The target was a bacterial nucleotidyltransferase substrate binding protein-like protein: MPERDEANLLALLDAARRIRRYVSEVSSADEFGSNELVFDATLMNLVVVGEMVSRLTPELRTQHPEIDWQRVKDMRNLIAHDYLGIDAEEVWQICQSDVPLLEAQLEAILRQVQAHKQ

The starting antibody Fv (residues numbered sequentially per chain and prefixed H: for heavy or L: for light, with target residues unprefixed) was: VH: QVQLPESGPRLVKPSETLSLTCSVSGESLSNSDYAWTWIRQHPGKGLEWIGNIYSKGRTDYSPSLKTRLTISIDTSKNQFYLRLNSATAADTAVYYCARLPVKLFPRTTVFLGMDVWGQGTTVTVSS VL: DIVMTQSPLSLPVTPGEPASISCRSSQSSLFLFKSIPVDWYLQKPGQSPQLLIYLTSFRASGVPDRFSGSGSGTYFTLKISRVEAEDVGVYYCMQAKNNVFTFGQGTKVEIK

Here is the predicted structure of the unmutated complex.
């Protein structure tokens, strides 16, 4: 189980870091929403984040209830079912505030998982 | 082992500038993984954040102190400094410096807790 | 500005029993998180503060696992599963928003 969580945390971190790199190409929510390449690449990686959190063990998720794991998962479903209705301003705000915090917390969780293997 | 001794005059006259130095050992101030923080504690009271400084010189200031406050950094001496102009008796406190691990992002900073603190230095503002 | 309100302000404890301290912030605005992160610090008598918990739920290095933190919305809790005599001191919560840091007023924990 710790090895499964480690692999999934690494994949989550890669997706979060890709989002950070992609949004660095634009400087505002309006620019984000009008740049189709950045917008679509960012949404794809948000889908990856939402898919991969469901693969973390329940034990790991219950240790960090301040993360809204269900809402992270539901973000994937929202994007898959209502792509044309996505609010670019809302996604931009998630990428500027929530995704950096998630990246930092996933790094801390990964260190805990790696420390237990020692 | 990281250590952050505070130093400076312990008695400051009203209207003069309160100046303190935090001397850091065991960690380089040029390491962008850390910000550096001043905190104070008035007699018998709780903790009050003063401000942060980052390795490249950016600062965050407490809104209540901002107009009187300067925090600066000298990476060559591995020291950072507090200057609080126009001191009053209300500035009498124990002053702490602390290390603050950070993750820097283009539009936000994630703070990872003030993990190392100095021993504190008492500054009295009186005539 | 954030206002951080701690409860209780004074907490007499008996060693071996659980203890709980709460902290309330004025607002949360994050989308993927139930709360903006909170830190917890302990200041033992005559000592500098020390970090106990960061990012709401992560124990700092060397902190015993009897300490745990949690939070949802504007409400945060620090729990000590079994209080020990060395746990006495003043506990502070702290939250950062827009790079402005605000401490709670403190909770004094002391042996009954």
């Amino acid at each position: 189980m710790p090895e499964r969580d480690e692999a999934n945390l690494l994949a989550l971190l890669d997706a979060a870091r890709r989002i950070r790199r992609y949004v660095s190409e634009v400087s505002s929510a309006d620019e984000f929403g009008s740049n189709e390449l950045v917008f679509d690449a960012t949404l794809m990686n948000l889908v990856v984040v939402g898919e991969m959190v469901s693969r973390l063990t329940p034990e790991l998720r219950t240790q960090h209830p301040e993360i809204d794991w269900q809402r992270v998962k539901d973000m994937r479903n929202l994007i898959a079912h209502d792509y044309l209705g996505i609010d670019a301003e809302e996604v931009w705000q998630i990428c500027q505030s929530d995704v950096p915090l998630l990246e930092a917390q996933l790094e801390a969780i990964l260190r805990q998982v790696q420390a237990h293997k020692q | 082992q990281v250590q952050l001794p505070e130093s400076g005059p312990r008695l400051v006259k009203p209207s003069e500038t309160l100046s303190l130095t935090c001397s850091v050992s065991g960690e380089s101030l040029s390491n962008s993984d850390y910000a550096w923080t001043w905190i104070r504690q008035h007699p018998g009271k709780g903790l009050e954040w003063i401000g942060n400084i980052y390795s490249k010189g950016r600062t965050d200031y407490s809104p209540s102190l901002k107009t009187r406050l300067t925090i600066s950094i000298d990476t060559s001496k591995n020291q950072f400094y507090l200057r609080l102009n126009s001191a009053t008796a209300a500035d009498t406190a124990v002053y702490y410096c602390a290390r603050l691990p950070v993750k820097l992002f283009p539009r936000t900073t994630v703070f990872l807790g003030m993990d190392v603190w100095g021993q504190g230095t008492t500054v009295t503002v009186s005539s | 500005d954030i206002v951080m309100t701690q409860s209780p302000l004074s907490l007499p404890v008996t060693p071996g029993e659980p203890a709980s301290i709460s902290c309330r912030s004025s607002q949360s605005s994050l989308f993927l998180f139930k709360s903006i992160p909170v830190d917890w610090y302990l200041q033992k008598p005559g000592q500098s503060p020390q970090l106990l918990i960061y990012l709401t739920s992560f124990r700092a290095s060397g902190v015993p696992d009897r300490f745990s933190g949690s939070g949802s919305g504007t409400y945060f809790t620090l729990k000590i599963s079994r209080v020990e005599a060395e746990d006495v001191g003043v506990y502070y919560c702290m939250q950062a928003k827009n790079n402005v840091f605000t401490f709670g007023q403190g909770t004094k924990v002391e042996i009954k």

All structures and effects on binding were computed rather than measured.

With H:Lys103Ile, in CDR-H3, the binder was predicted to hold the target less firmly. Lysine had rested against Ala104 and formed a salt bridge with Glu107, whereas isoleucine reached only Ala104. Loss of the charge pair was the likely cause, and the mutation was dropped.

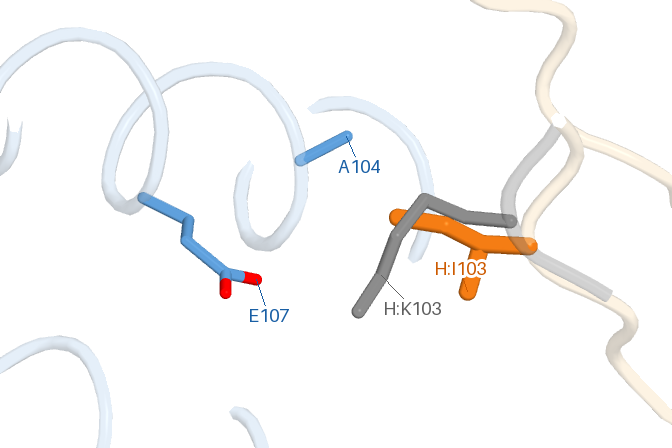
H:Lys103Ile is shown with Ala104 and Glu107, with the old side chain gray, the new one orange and target residues blue. These views use one predicted model apiece and draw its polar contacts as dashes; the discussion ignores those that don't recur across predictions.

For L:Phe31Leu, in CDR-L1, the prediction was looser binding. Phenylalanine had lain against Arg71, Glu90 and Ile94. Leucine kept Ile94 and a backbone hydrogen bond to Asp98, and added one to Arg71, but lost the packing with Arg71 and Glu90. The smaller side chain probably covered this patch less well, and the parent sequence was retained.

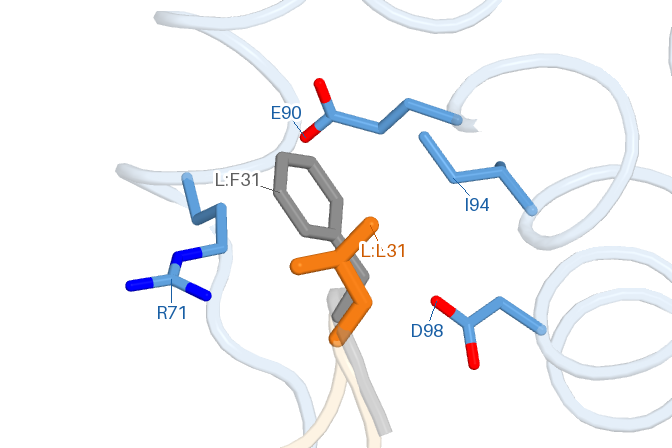
L:Phe31Leu is shown with target Arg71, Glu90, Ile94 and Asp98.

Computed binding strength for the candidate combining H:Phe105Tyr and L:Phe58Ile was higher than for the parent sequence. Tyrosine stayed against Arg20 and Pro100 and gained a hydrogen bond to Glu103. In CDR-L2, isoleucine kept Ala108, Ile109 and Gln112 but released His64 and Gln105, which made new contacts with L:Ser57 and the L:Leu55 backbone, respectively. Either mutation could have supplied the gain, and both were carried forward.

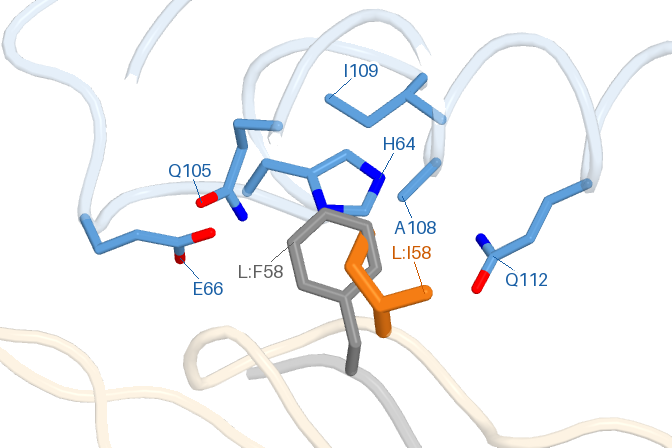
L:Phe58Ile is shown with target His64, Gln105, Ala108, Ile109 and Gln112.

With H:Tyr34Phe, the modelled binder held the target about as firmly as before. This CDR-H1 residue made no stable target contact with or without its hydroxyl group, and the mutation was not kept.

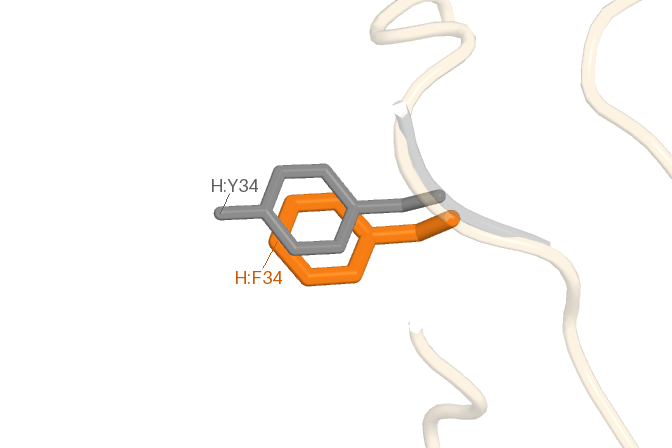
H:Tyr34Phe is shown, with no target residue near enough to draw.

For H:Leu29Ile, H:Thr109Val and L:Leu32Phe together, predicted binding resembled that of the parent sequence, which was retained. Neither heavy-chain position engaged the target steadily. L:Phe32 preserved leucine's contacts, including Val72, Met75 and Ile94, and also reached Leu46 and Leu102. This hydrophobic pocket apparently had room for a ring, although the extra contacts brought no evident benefit.

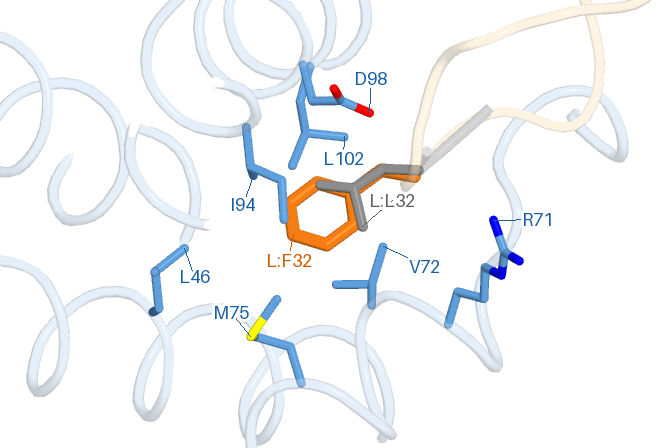
L:Leu32Phe is shown with target Leu46, Val72, Met75, Ile94 and Leu102.

Predicted binding strength for the candidate carrying L:Phe33Tyr, L:Ser35Arg and L:Leu55Tyr was far lower, and it was discarded. In the parent sequence, L:Phe33 sat among Ile67, Leu101 and Leu102, L:Ser35 grazed Glu66, and L:Leu55 met Gln105. The candidate could not be placed reliably on the target, so no new contacts explained the result. Burying a hydroxyl among nonpolar residues may have been costly, but the other two mutations also added bulk.

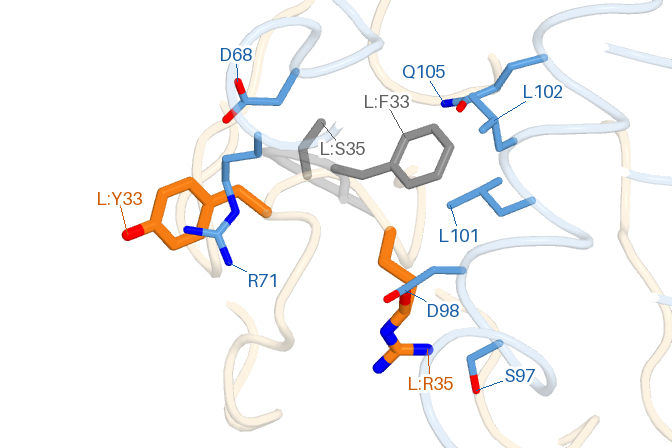
L:Phe33Tyr and L:Ser35Arg are shown with target Asp68, Asp98, Leu101, Leu102 and Gln105.

With H:Lys103Glu and L:Ile58Tyr, the binder was expected to hold the target far less firmly. Glutamate replaced the salt bridge with a like charge beside Glu107. Tyrosine touched His64 and hydrogen-bonded to Gln105, but the L:Ser57 packing and L:Leu55 backbone bond gained earlier disappeared. Charge repulsion and crowding by the ring could both have contributed, and neither mutation was kept.

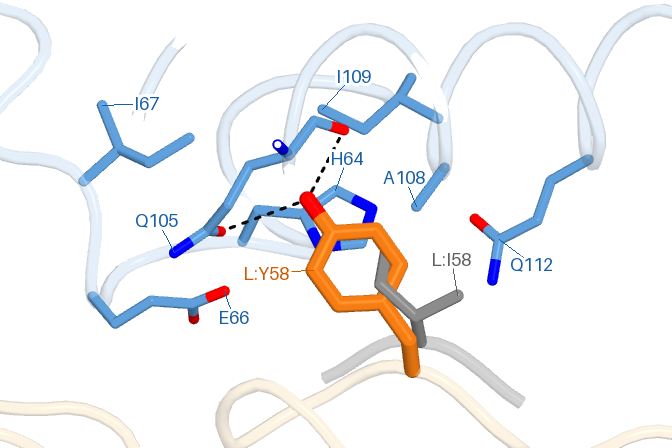
L:Ile58Tyr is shown with target His64, Gln105, Ala108, Ile109 and Gln112.

For L:Lys34Gln, the prediction was tighter binding. Lysine had lain along Glu66 and Asp68 in a target loop. Glutamine instead settled among Ile67, Leu101 and Leu102, where L:Phe33 had been, and hydrogen-bonded to Gln105 and the Asp98 backbone. Meanwhile, L:Phe31 moved from Arg71 and Ile94 to Ser97, Asp98 and Leu101, and H:Tyr105 lost its bond to Glu103. CDR-L1 thus appeared to have shifted along the target, perhaps because a neutral side chain is easier to bury than a charged one. This candidate became the parent sequence.

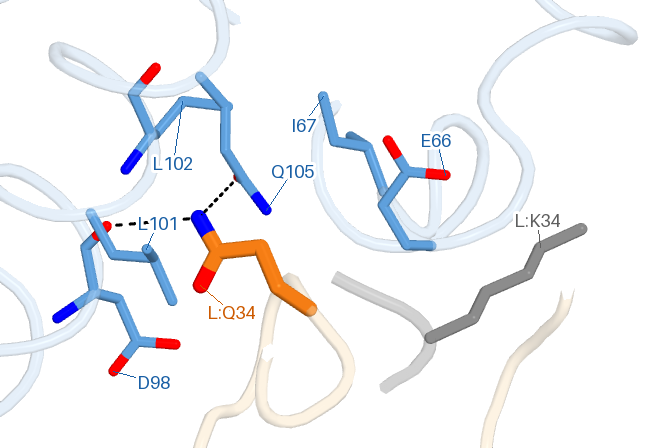
L:Lys34Gln is shown with target Glu66, Ile67, Asp98, Leu101, Leu102 and Gln105, with the old binder overlaid on the new pose.

Computed binding strength for the L:Leu32Ser, L:Thr56Ile and L:Ile58Ala candidate fell far below that of the parent sequence. Serine kept the backbone bond to Asp98 but gave up leucine's packing with Arg71 and Ile94. L:Ile56 met Glu66 as threonine had, while alanine lost Ile109 and only brushed Ala108 and Gln112. Shrinking two hydrophobic side chains plausibly caused the decline, although no mutation was isolated. All three were dropped.

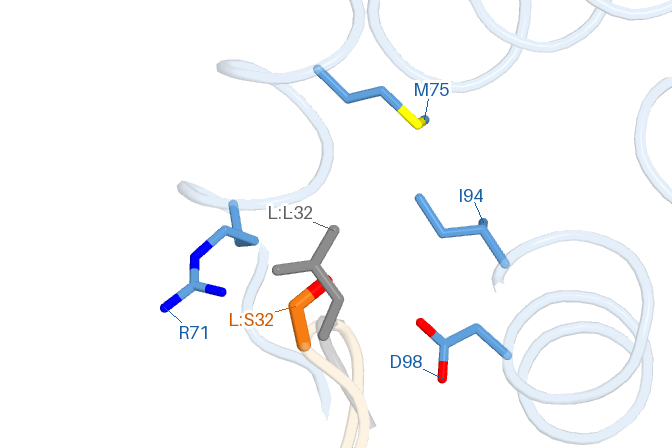
L:Leu32Ser is shown with target Arg71, Met75, Ile94 and Asp98.

With H:Thr109Val alone, the binder was predicted to hold the target about as firmly as the parent sequence did. Neither threonine nor the similarly shaped valine made a lasting target contact from this CDR-H3 position, and the mutation was not adopted.

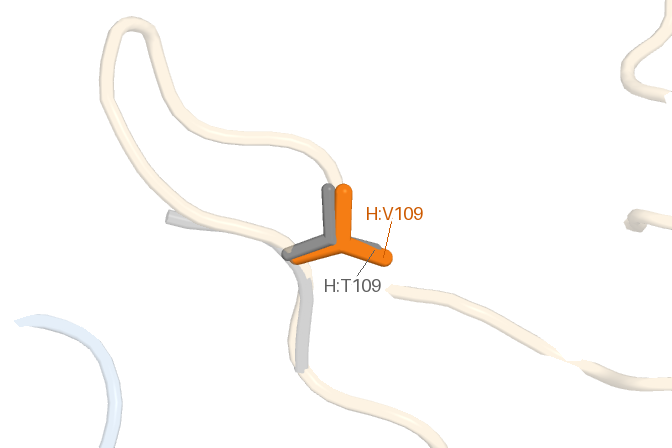
H:Thr109Val is shown, with no target residue close enough to appear.

For L:Leu32Phe, L:Gln34Met and L:Ala60Phe together, modelled binding was tighter. L:Phe32 kept Ile94 and the Asp98 bond, and now engaged Arg71 through a backbone hydrogen bond. Methionine occupied glutamine's site among Ile67, Leu101 and Leu102, where a flexible nonpolar chain may have fitted better, and its backbone bonded to Asp98. Position L:60 had no stable target contact before or after. The contributions could not be separated, and all three mutations were carried forward.

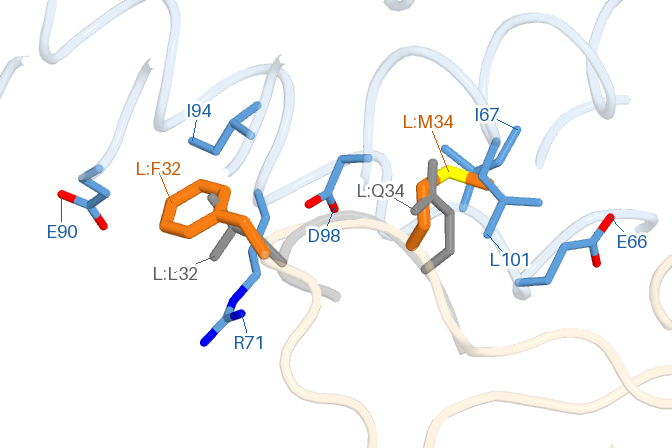
L:Gln34Met and L:Leu32Phe are shown with target Ile67, Arg71, Ile94, Asp98 and Leu101.

Predicted binding strength for the L:Phe33Asp candidate was far lower than for the parent sequence. In the shifted loop, phenylalanine had filled the pocket lined by Val72, Met75, Ile94 and Leu102, with backbone bonds to Asp68 and Asp98. Aspartate lost these interactions and lay against Arg71 and the like-charged Asp68. Lost hydrophobic burial and repulsion probably acted together, and phenylalanine was retained.

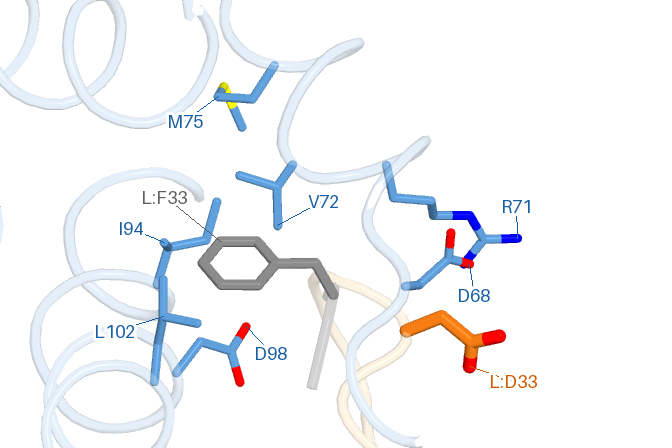
L:Phe33Asp is shown with target Asp68, Arg71, Val72, Met75, Ile94 and Leu102.

With L:Phe31Lys and L:Arg59Thr, the binder's computed hold on the target was about the same. Lysine only skimmed Arg71 and Asp98, in place of the ring's contacts with Ser97, Asp98 and Leu101. Threonine preserved the bond from L:59 to Gln112, which came from the binder's backbone. Neither mutation was kept.

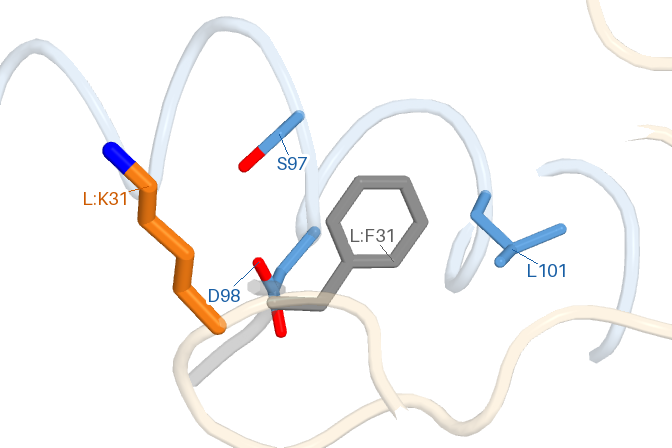
L:Phe31Lys is shown with target Ser97, Asp98 and Leu101.

For L:Phe31Arg, predicted binding was much like that of the parent sequence, which was retained. Arginine lost Leu101 but stayed against Asp98 and hydrogen-bonded to the Ser97 backbone. In contrast with the earlier leucine result, this suggested that the ring at L:31 had become dispensable once the loop moved.

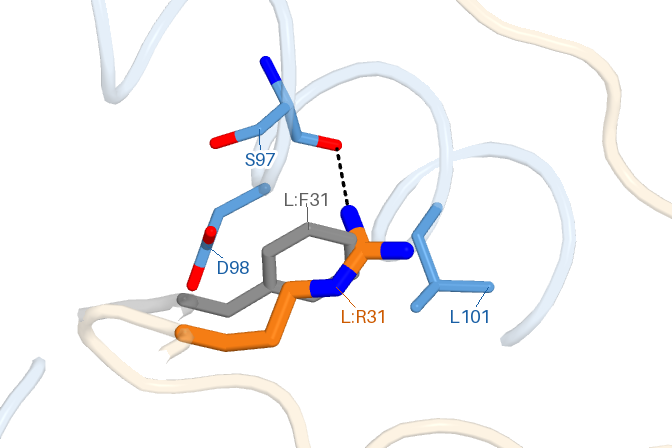
L:Phe31Arg is shown with target Ser97, Asp98 and Leu101.

Modelled binding strength for the L:Phe31Ser and L:Ile58Met candidate seemed level with the parent sequence. Serine made only glancing contacts with Arg71, Ser97 and Asp98, again suggesting a tolerant position. Methionine covered Ala108, Ile109 and Gln112 as isoleucine had, although the L:Arg59 bond to Gln112 was lost. The pair was not adopted.

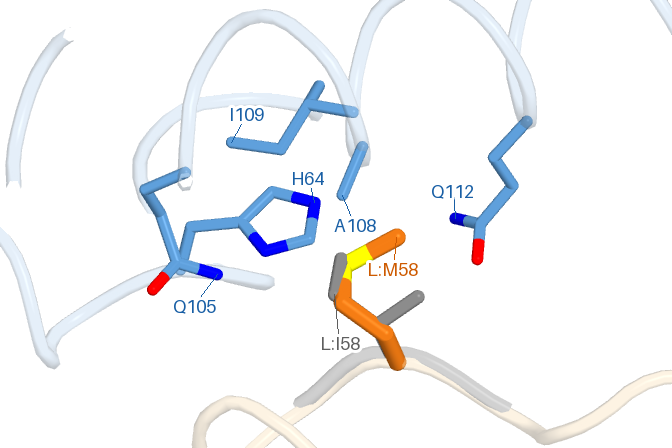
L:Ile58Met is shown with target His64, Gln105, Ala108, Ile109 and Gln112.

The best design overall carried H:Phe105Tyr, L:Leu32Phe, L:Lys34Met, L:Phe58Ile and L:Ala60Phe. It was predicted to bind far better than the starting Fv, through a confidently modelled interface.

Its sequence was: VH: QVQLPESGPRLVKPSETLSLTCSVSGESLSNSDYAWTWIRQHPGKGLEWIGNIYSKGRTDYSPSLKTRLTISIDTSKNQFYLRLNSATAADTAVYYCARLPVKLYPRTTVFLGMDVWGQGTTVTVSS VL: DIVMTQSPLSLPVTPGEPASISCRSSQSSLFFFMSIPVDWYLQKPGQSPQLLIYLTSIRFSGVPDRFSGSGSGTYFTLKISRVEAEDVGVYYCMQAKNNVFTFGQGTKVEIK

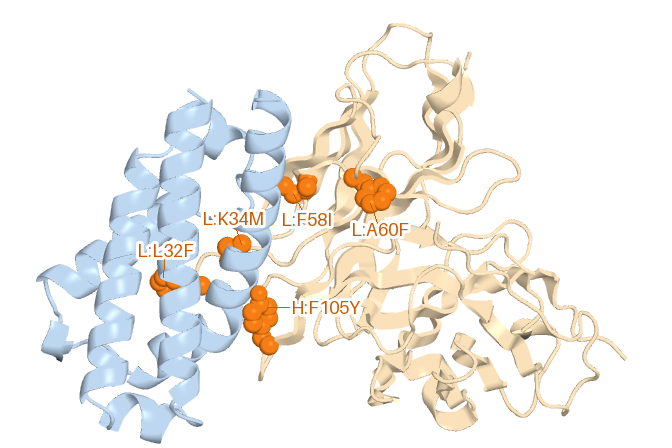
The final complex is shown with the target pale blue, the binder pale orange and side chains that differ from the start as orange spheres.

Against this target, the predictions favored a CDR-L1 that buried hydrophobic side chains between the helices while its backbone bonded to Glu66, Asp68, Arg71 and Asp98. The preferred arrangement placed phenylalanine at L:33 against Val72, Met75 and Ile94, an uncharged methionine or glutamine at L:34 among Ile67, Leu101 and Leu102, and leucine or phenylalanine at L:32. In CDR-H3, they favored a positive charge at H:103 opposite Glu107, and an aromatic residue at H:105 remained against Arg20 and Pro100. In CDR-L2, a medium-sized nonpolar residue at L:58 suited Ala108 and Ile109, although L:32, L:58 and H:105 were only changed alongside other positions.

The predictions argued against removing or reversing the H:103 charge, placing an acid at L:33 or keeping lysine at L:34. Less directly, they disfavored tyrosine at L:33, very small residues at L:32 and L:58, and an aromatic ring at L:58. Position L:31 accepted basic or small polar residues in the final loop arrangement, and conservative mutations at heavy-chain positions lacking target contacts offered no predicted gain.